Mutations in a minibinder against a bacterial XRE family transcriptional regulator

The target is a bacterial XRE family transcriptional regulator, or possibly one domain of it.

Target sequence: MTNERYTNVWDAIEGQPAEAGNMKLRSELMIALKQRIAQLELSQARAAQRLGVAQPRVSDLLRGKINLFGLDALANMAAAVGLRVDLSRCTHPHDA

Starting binder sequence: MSLLEAIYDFYFLEDSFKNLKKSKETKKIKKLMKKVKKTSSPEEAIRLVEEIAKLIEEVEKNQ

In silico complex, binder last:
């Protein structure tokens, strides 16, 4: 295995497809959680109460610290704010 | 933080950036984001992503 420079850092996705898939799901959940907090107009303190986590945890979430959030924790937080976790999310919500 | 983590943090941060009002501070952030896309150094990518996250948080707090 070579440790040569990439053309750019994005080539790393090709070398680690399973790990990249896990991280993609985590990133998508974090994006959705941040958008949900903004939709609900929650302060960080109120977001912490809604999510059932400490306020510094919300700060880490809003800064995008993906390495601090596993998929199970993100799924629990999504449930707490009424987000549906769906592996086929690109298909739908209902337009009705 | 791994390189893959930085890549997906960066996607998160790009989404956050779209919601910011244009300003002098957001021009600085955009330059850093372009630098992340061009770097071949995992260490530089990680550091830039952390800096971008801090700057976005500061702008969001002030807007």
């Amino acid at each position: 295995m070579t440790n040569e420079r990439y053309t750019n850092v994005w080539d790393a996705i090709e070398g680690q497809p399973a790990e990249a898939g896990n991280m993609k799901l985590r990133s998508e959940l974090m994006i959705a959680l941040k958008q949900r907090i903004a939709q609900l107009e929650l302060s960080q303190a109120r977001a912490a109460q809604r999510l059932g986590v400490a306020q510094p945890r919300v700060s880490d979430l809003l800064r995008g610290k993906i390495n601090l959030f596993g998929l199970d924790a993100l799924a629990n937080m999504a449930a707490a704010v009424g987000l549906r976790v769906d592996l086929s999310r690109c298909t739908h919500p209902h337009d009705a | 933080m791994s390189l893959l983590e930085a890549i997906y943090d960066f996607y998160f941060l790009e989404d956050s950036f779209k919601n910011l009002k244009k300003s002098k501070e957001t021009k600085k952030i955009k330059k850093l984001m372009k630098k992340v896309k061009k770097t071949s150094s995992p260490e530089e990518a990680i550091r830039l992503v952390e800096e971008i996250a801090k700057l976005i948080e500061e702008v969001e707090k002030n807007q």

All structures here are predicted, and every outcome comes from comparing modelled interfaces rather than from measurement.

In round 1, F10->L + F12->Y gives weaker computed binding than the starting design. Both positions lie in the binder's first helix, where F10 rests against target W10 and F12 fills a site formed by target M30, I31, K34, L62, R63 and G64. The variant has no reliable pose. Leucine removes an aromatic ring and tyrosine brings a hydroxyl into a partly nonpolar site, so either could be responsible.

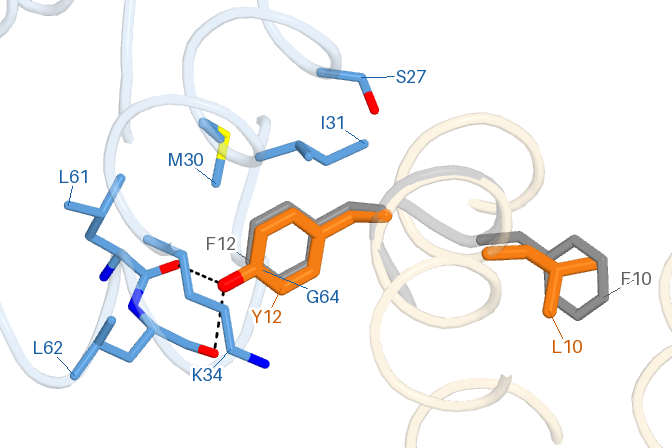
F10->L + F12->Y near target M30, I31, K34 and L62, with old side chains in gray, new ones in orange and target residues in blue. Dashes in these pictures mark polar contacts in a single prediction; the discussion ignores those that don't recur across predictions.

With Y8->H + F12->M in round 2, the binder is predicted to hold the target far more loosely. Binder Y8 lies against target A20, M23, K24 and S27, and its backbone hydrogen-bonds to S27. Two large rings give way to a smaller polar ring and a flexible chain, which may fill these sites poorly, but the model cannot place the variant with confidence.

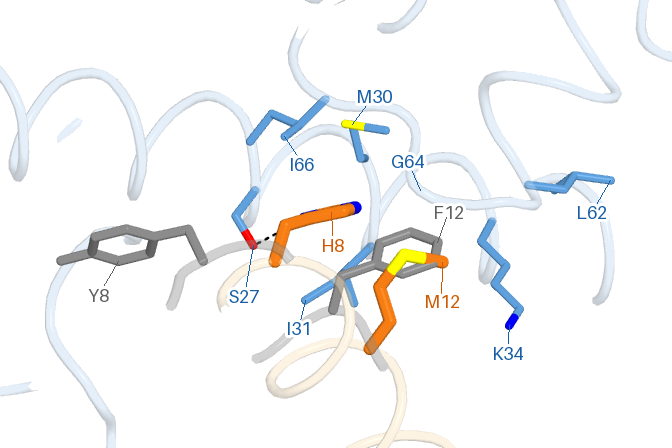
Y8->H + F12->M near target S27, M30, I31, K34 and L62.

The E5->M substitution in round 3 is about neutral for predicted affinity and is not kept. Methionine touches target M23, I66 and N67 just as glutamate does, and binder T39 gains a contact with target V9. The charge at position 5 appears dispensable.

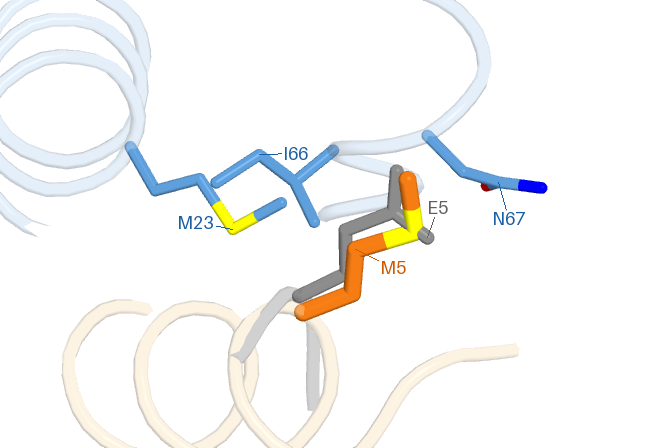
E5->M beside target M23, I66 and N67.

Once L3->M + L4->T is introduced in round 4, the modelled interaction weakens sharply. Near the start of the first helix, binder L3 meets target V9 and A12, while binder L4 nestles among target A12, I13, Q16, E19, A20 and M23. No dependable pose remains. Threonine offers less nonpolar surface and suits helices less well, although its effect cannot be separated from that of the methionine.

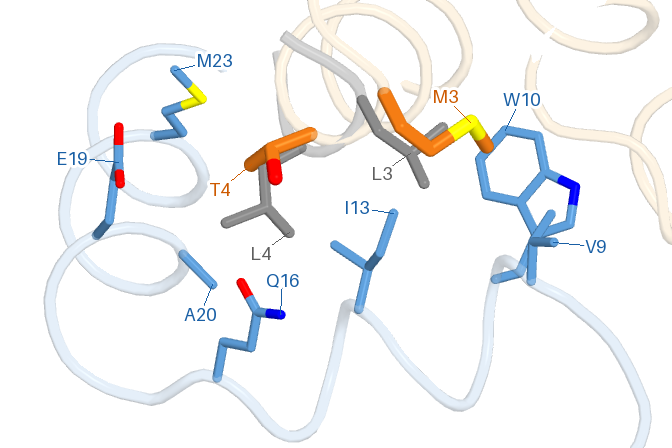
L3->M + L4->T near target V9, I13, Q16, E19, A20 and M23.

The L4->M + E5->D variant of round 5 is predicted to be a much weaker binder than the running best, and its placement is uncertain. Methionine lacks leucine's branched shape, while aspartate is shorter than glutamate and a poorer helix former. Either change might loosen this stretch from target M23 and its neighbors.

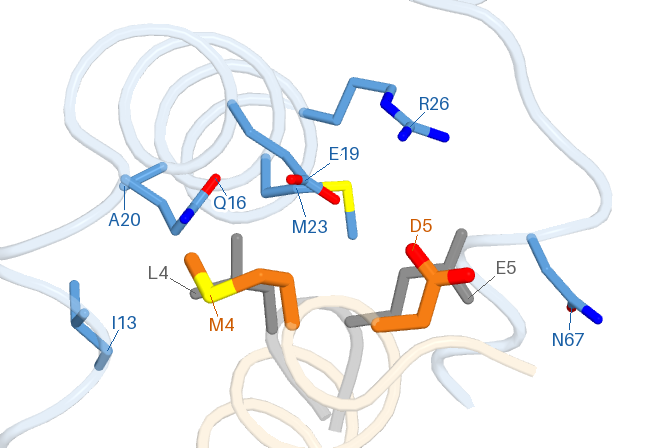
L4->M + E5->D near target I13, E19, M23 and N67.

If L3->S were made, as in round 6, predicted binding would be severely compromised. The model no longer settles on a pose. Because this mutation stands alone, the loss belongs to binder position 3, probably because a small polar serine cannot cover target V9 and A12 as leucine does.

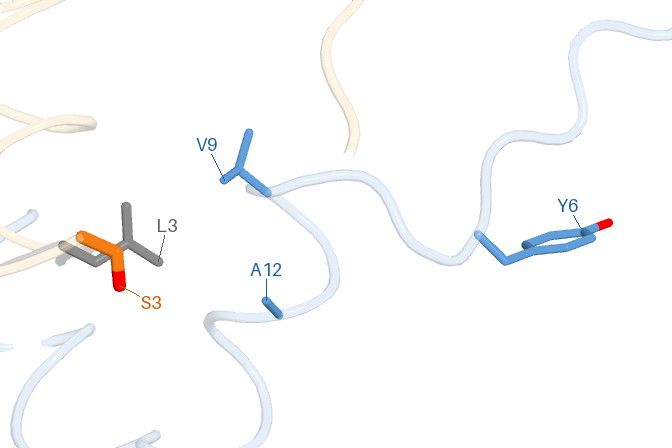
L3->S beside target Y6, V9 and A12.

Round 7 pairs L4->I + Y11->A, and computed binding is far weaker. Isoleucine keeps the size of binder L4 but moves its branch toward the backbone, while alanine removes the ring that binder Y11 lays against target W10. Without a trustworthy pose, the contacts cannot show which change matters.

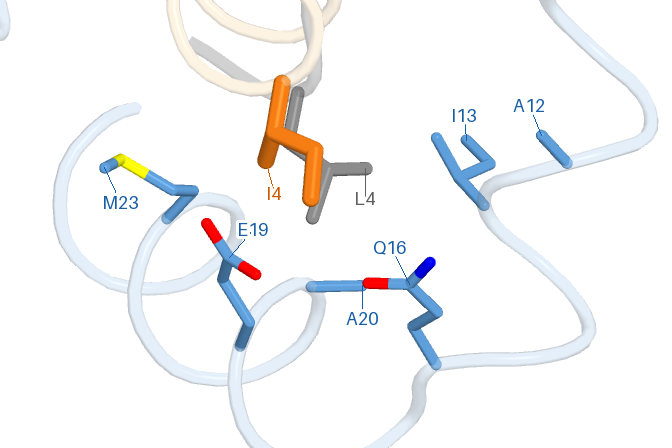
L4->I among target A12, I13, Q16, E19, A20 and M23.

With Y11->V + V36->F in round 8, the binder is predicted to hold the target more tightly. Binder V11 still touches target W10. In the binder's second helix, V36 only grazes that tryptophan, whereas F36 packs against it. Binder Y8 also gains target I13, and binder E5 loses target I66. Fuller nonpolar enclosure of the tryptophan is a plausible explanation, though neither mutation is tested alone. Both are carried forward in the new running best.

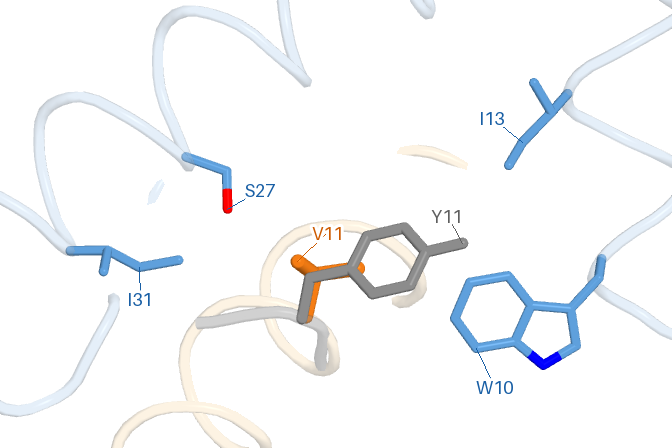
Y11->V near target W10, I13, S27 and I31.

The L3->F + S40->N substitutions in round 9 greatly reduce predicted affinity and leave the pose unresolved. Binder S40 sits in a loop that only brushes target Y6, T7, N8 and V9. Both replacements add bulk near target V9, so crowding by either is possible.

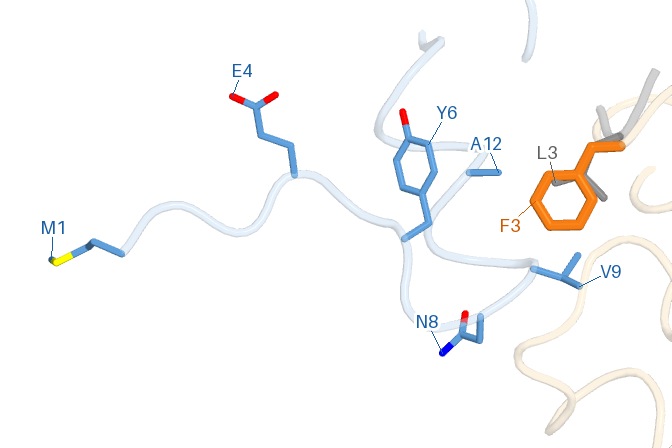
L3->F near target Y6, N8, V9 and A12.

Once L4->Q + L13->K is introduced in round 10, the modelled interaction weakens greatly, with no credible pose. Glutamine puts a polar amide where binder L4 covers target A12, I13, A20 and M23. Lysine puts a positive charge at binder position 13, which lies just within reach of target R63. Lost nonpolar packing and charge repulsion are both candidate causes.

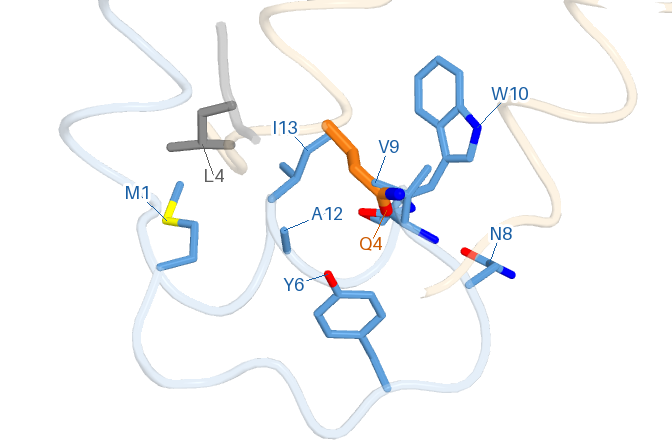
L4->Q, with the variant laid onto the earlier design's pose, near target V9, W10, A12 and I13.

The E57->D variant of round 11 is predicted to bind much like the running best and is not retained. From the binder's third helix, aspartate preserves both the packing and the salt bridge with target R63. That long, flexible arginine can apparently reach either acid.

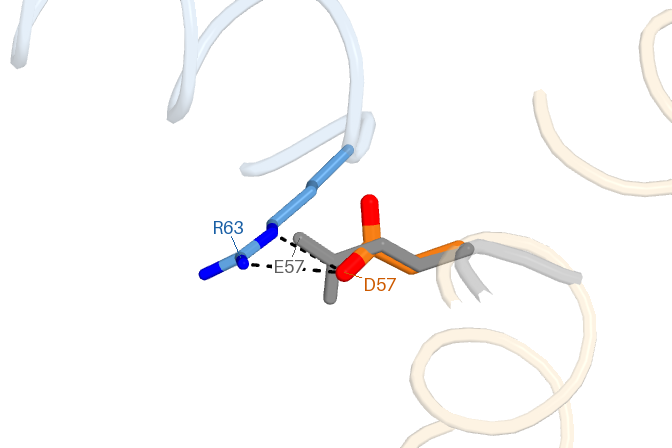
E57->D beside target R63.

If L3->M + E60->F were made, as in round 12, predicted binding would suffer badly. Binder M3 keeps target V9 but loses A12. In the third helix, binder F60 gives up the glutamate's salt bridge to target K34 and finds no stable contact in return. Binder D15 pairs with that lysine instead, and binder Y8 loses target I13. The replacement bridge does not seem to offset these losses, which cannot be assigned to one mutation.

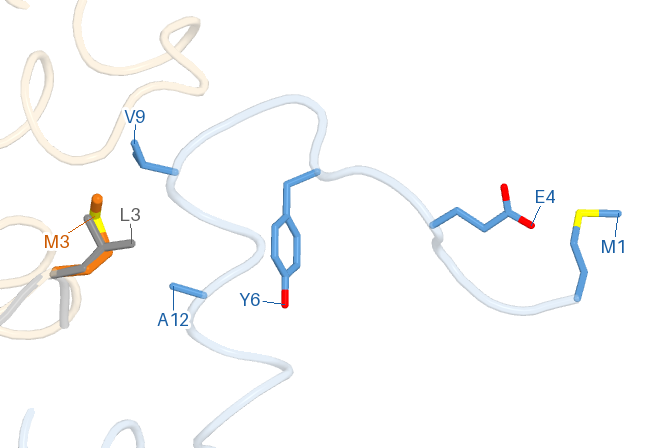
L3->M near target Y6, V9 and A12.

For Y8->L + F36->L in round 13, computed binding is far weaker and the variant cannot be positioned reliably. Binder Y8 spans target I13, A20, M23, K24 and S27, and binder F36 lies against target W10. Leucine keeps both positions nonpolar, which suggests that ring size or shape matters at one or both.

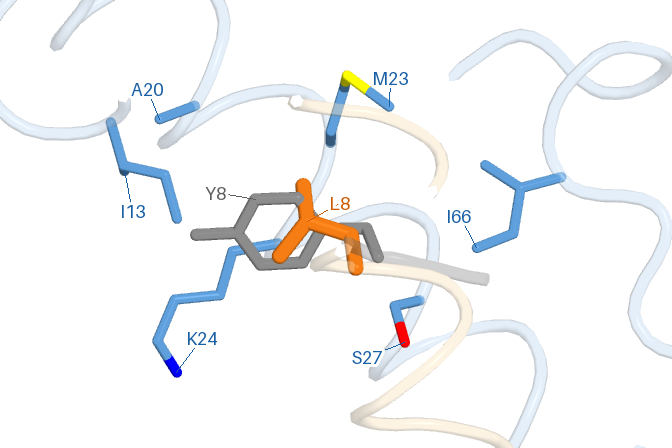
Y8->L among target I13, A20, M23, K24 and S27.

With D15->N in round 14, the binder is expected to hold the target about as well as the running best, which stays unchanged. In the first helix, asparagine keeps the contact with target I31 but drops the hydrogen bond to target Q35, while binder E5 regains target I66. Neither the charge nor that hydrogen bond appears essential.

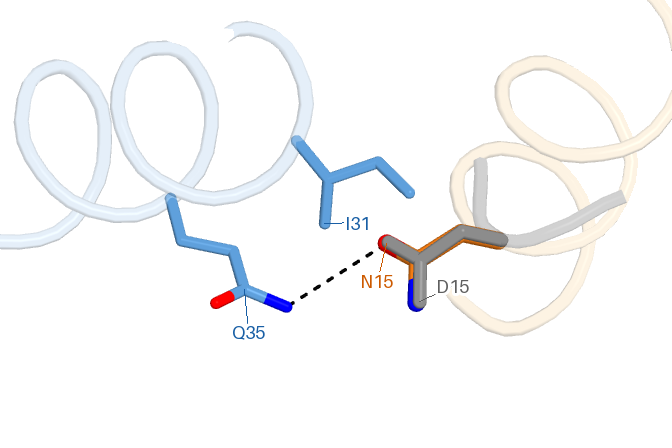
D15->N beside target I31 and Q35.

The L4->I + E57->D substitutions in round 15 enhance predicted affinity, and both join the running best. Binder I4 loses target I13 but keeps A12, Q16, E19, A20 and M23, and binder D57 maintains the salt bridge to target R63. Binder S2 gains a hydrogen bond to target E19, and binder E5 recovers target I66. Since E57->D alone is neutral on the same background, isoleucine is the likelier contributor, perhaps by reseating the start of the helix. The loss in round 7 may therefore reflect Y11->A or the earlier background.

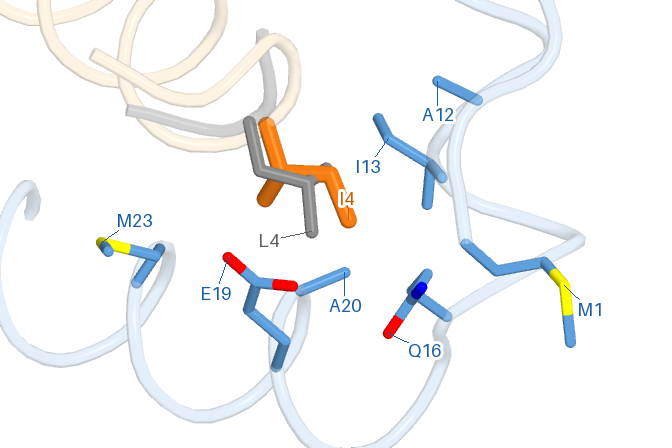
L4->I among target A12, I13, Q16, E19, A20 and M23.

Once D9->Y is introduced in round 16, the modelled interaction strengthens, and the mutation is kept. In the first helix, binder D9 touches target I66, although its original hydrogen bond to that residue's backbone is already gone. Tyrosine lies against target G64 instead, and a contact between binder L3 and target Y6 disappears. Glycine leaves the loop backbone exposed, which may suit a flat ring better than a short acid.

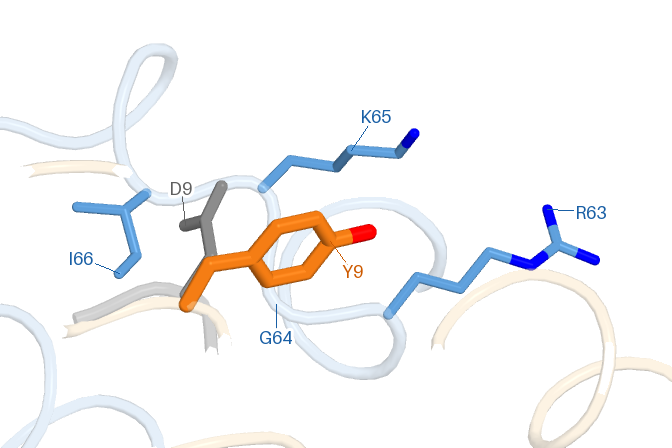
D9->Y beside target R63, G64, K65 and I66.

The best design overall carries L4->I + D9->Y + Y11->V + V36->F + E57->D. It is predicted to bind far better than the starting design, and its interface is modelled with confidence.

Final binder sequence: MSLIEAIYYFVFLEDSFKNLKKSKETKKIKKLMKKFKKTSSPEEAIRLVEEIAKLIDEVEKNQ

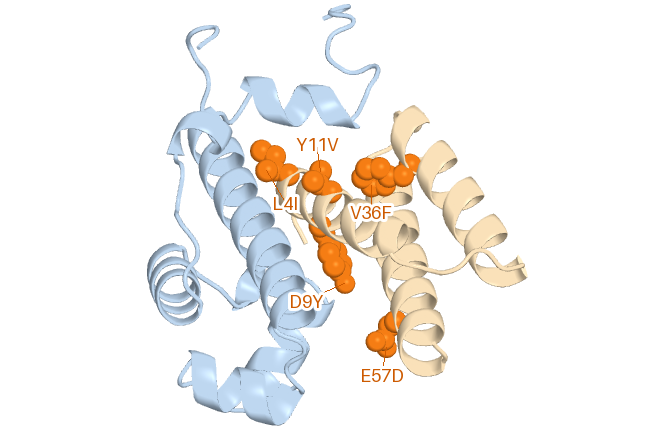
The final complex, with the target in pale blue, the binder in pale orange and side chains that differ from the start as orange spheres.

The predictions favor a binder whose first helix presents branched nonpolar side chains followed by aromatic ones. Binder position 3 favors leucine against target V9 and A12, and position 4 accepts leucine or isoleucine against target A20 and M23, with isoleucine in the best design. Binder Y8 reaches from target I13 to S27, Y9 covers target G64, and F12 occupies the site around target M30, I31 and L62. Target W10 is met by binder I7, F10 and F36, with valine at binder position 11 accompanying the added ring.

At the polar edge, the favored design keeps an acid of either length at binder position 57 for target R63, and binder E60 and S16 for target K34. Binder positions 5 and 15 tolerate methionine and asparagine, respectively. The clearest change to avoid is serine at binder position 3. The predictions also disfavor polar residues at binder position 4 and replacement of binder Y8, F10, F12, F36 or E60, although that evidence comes only from paired mutations.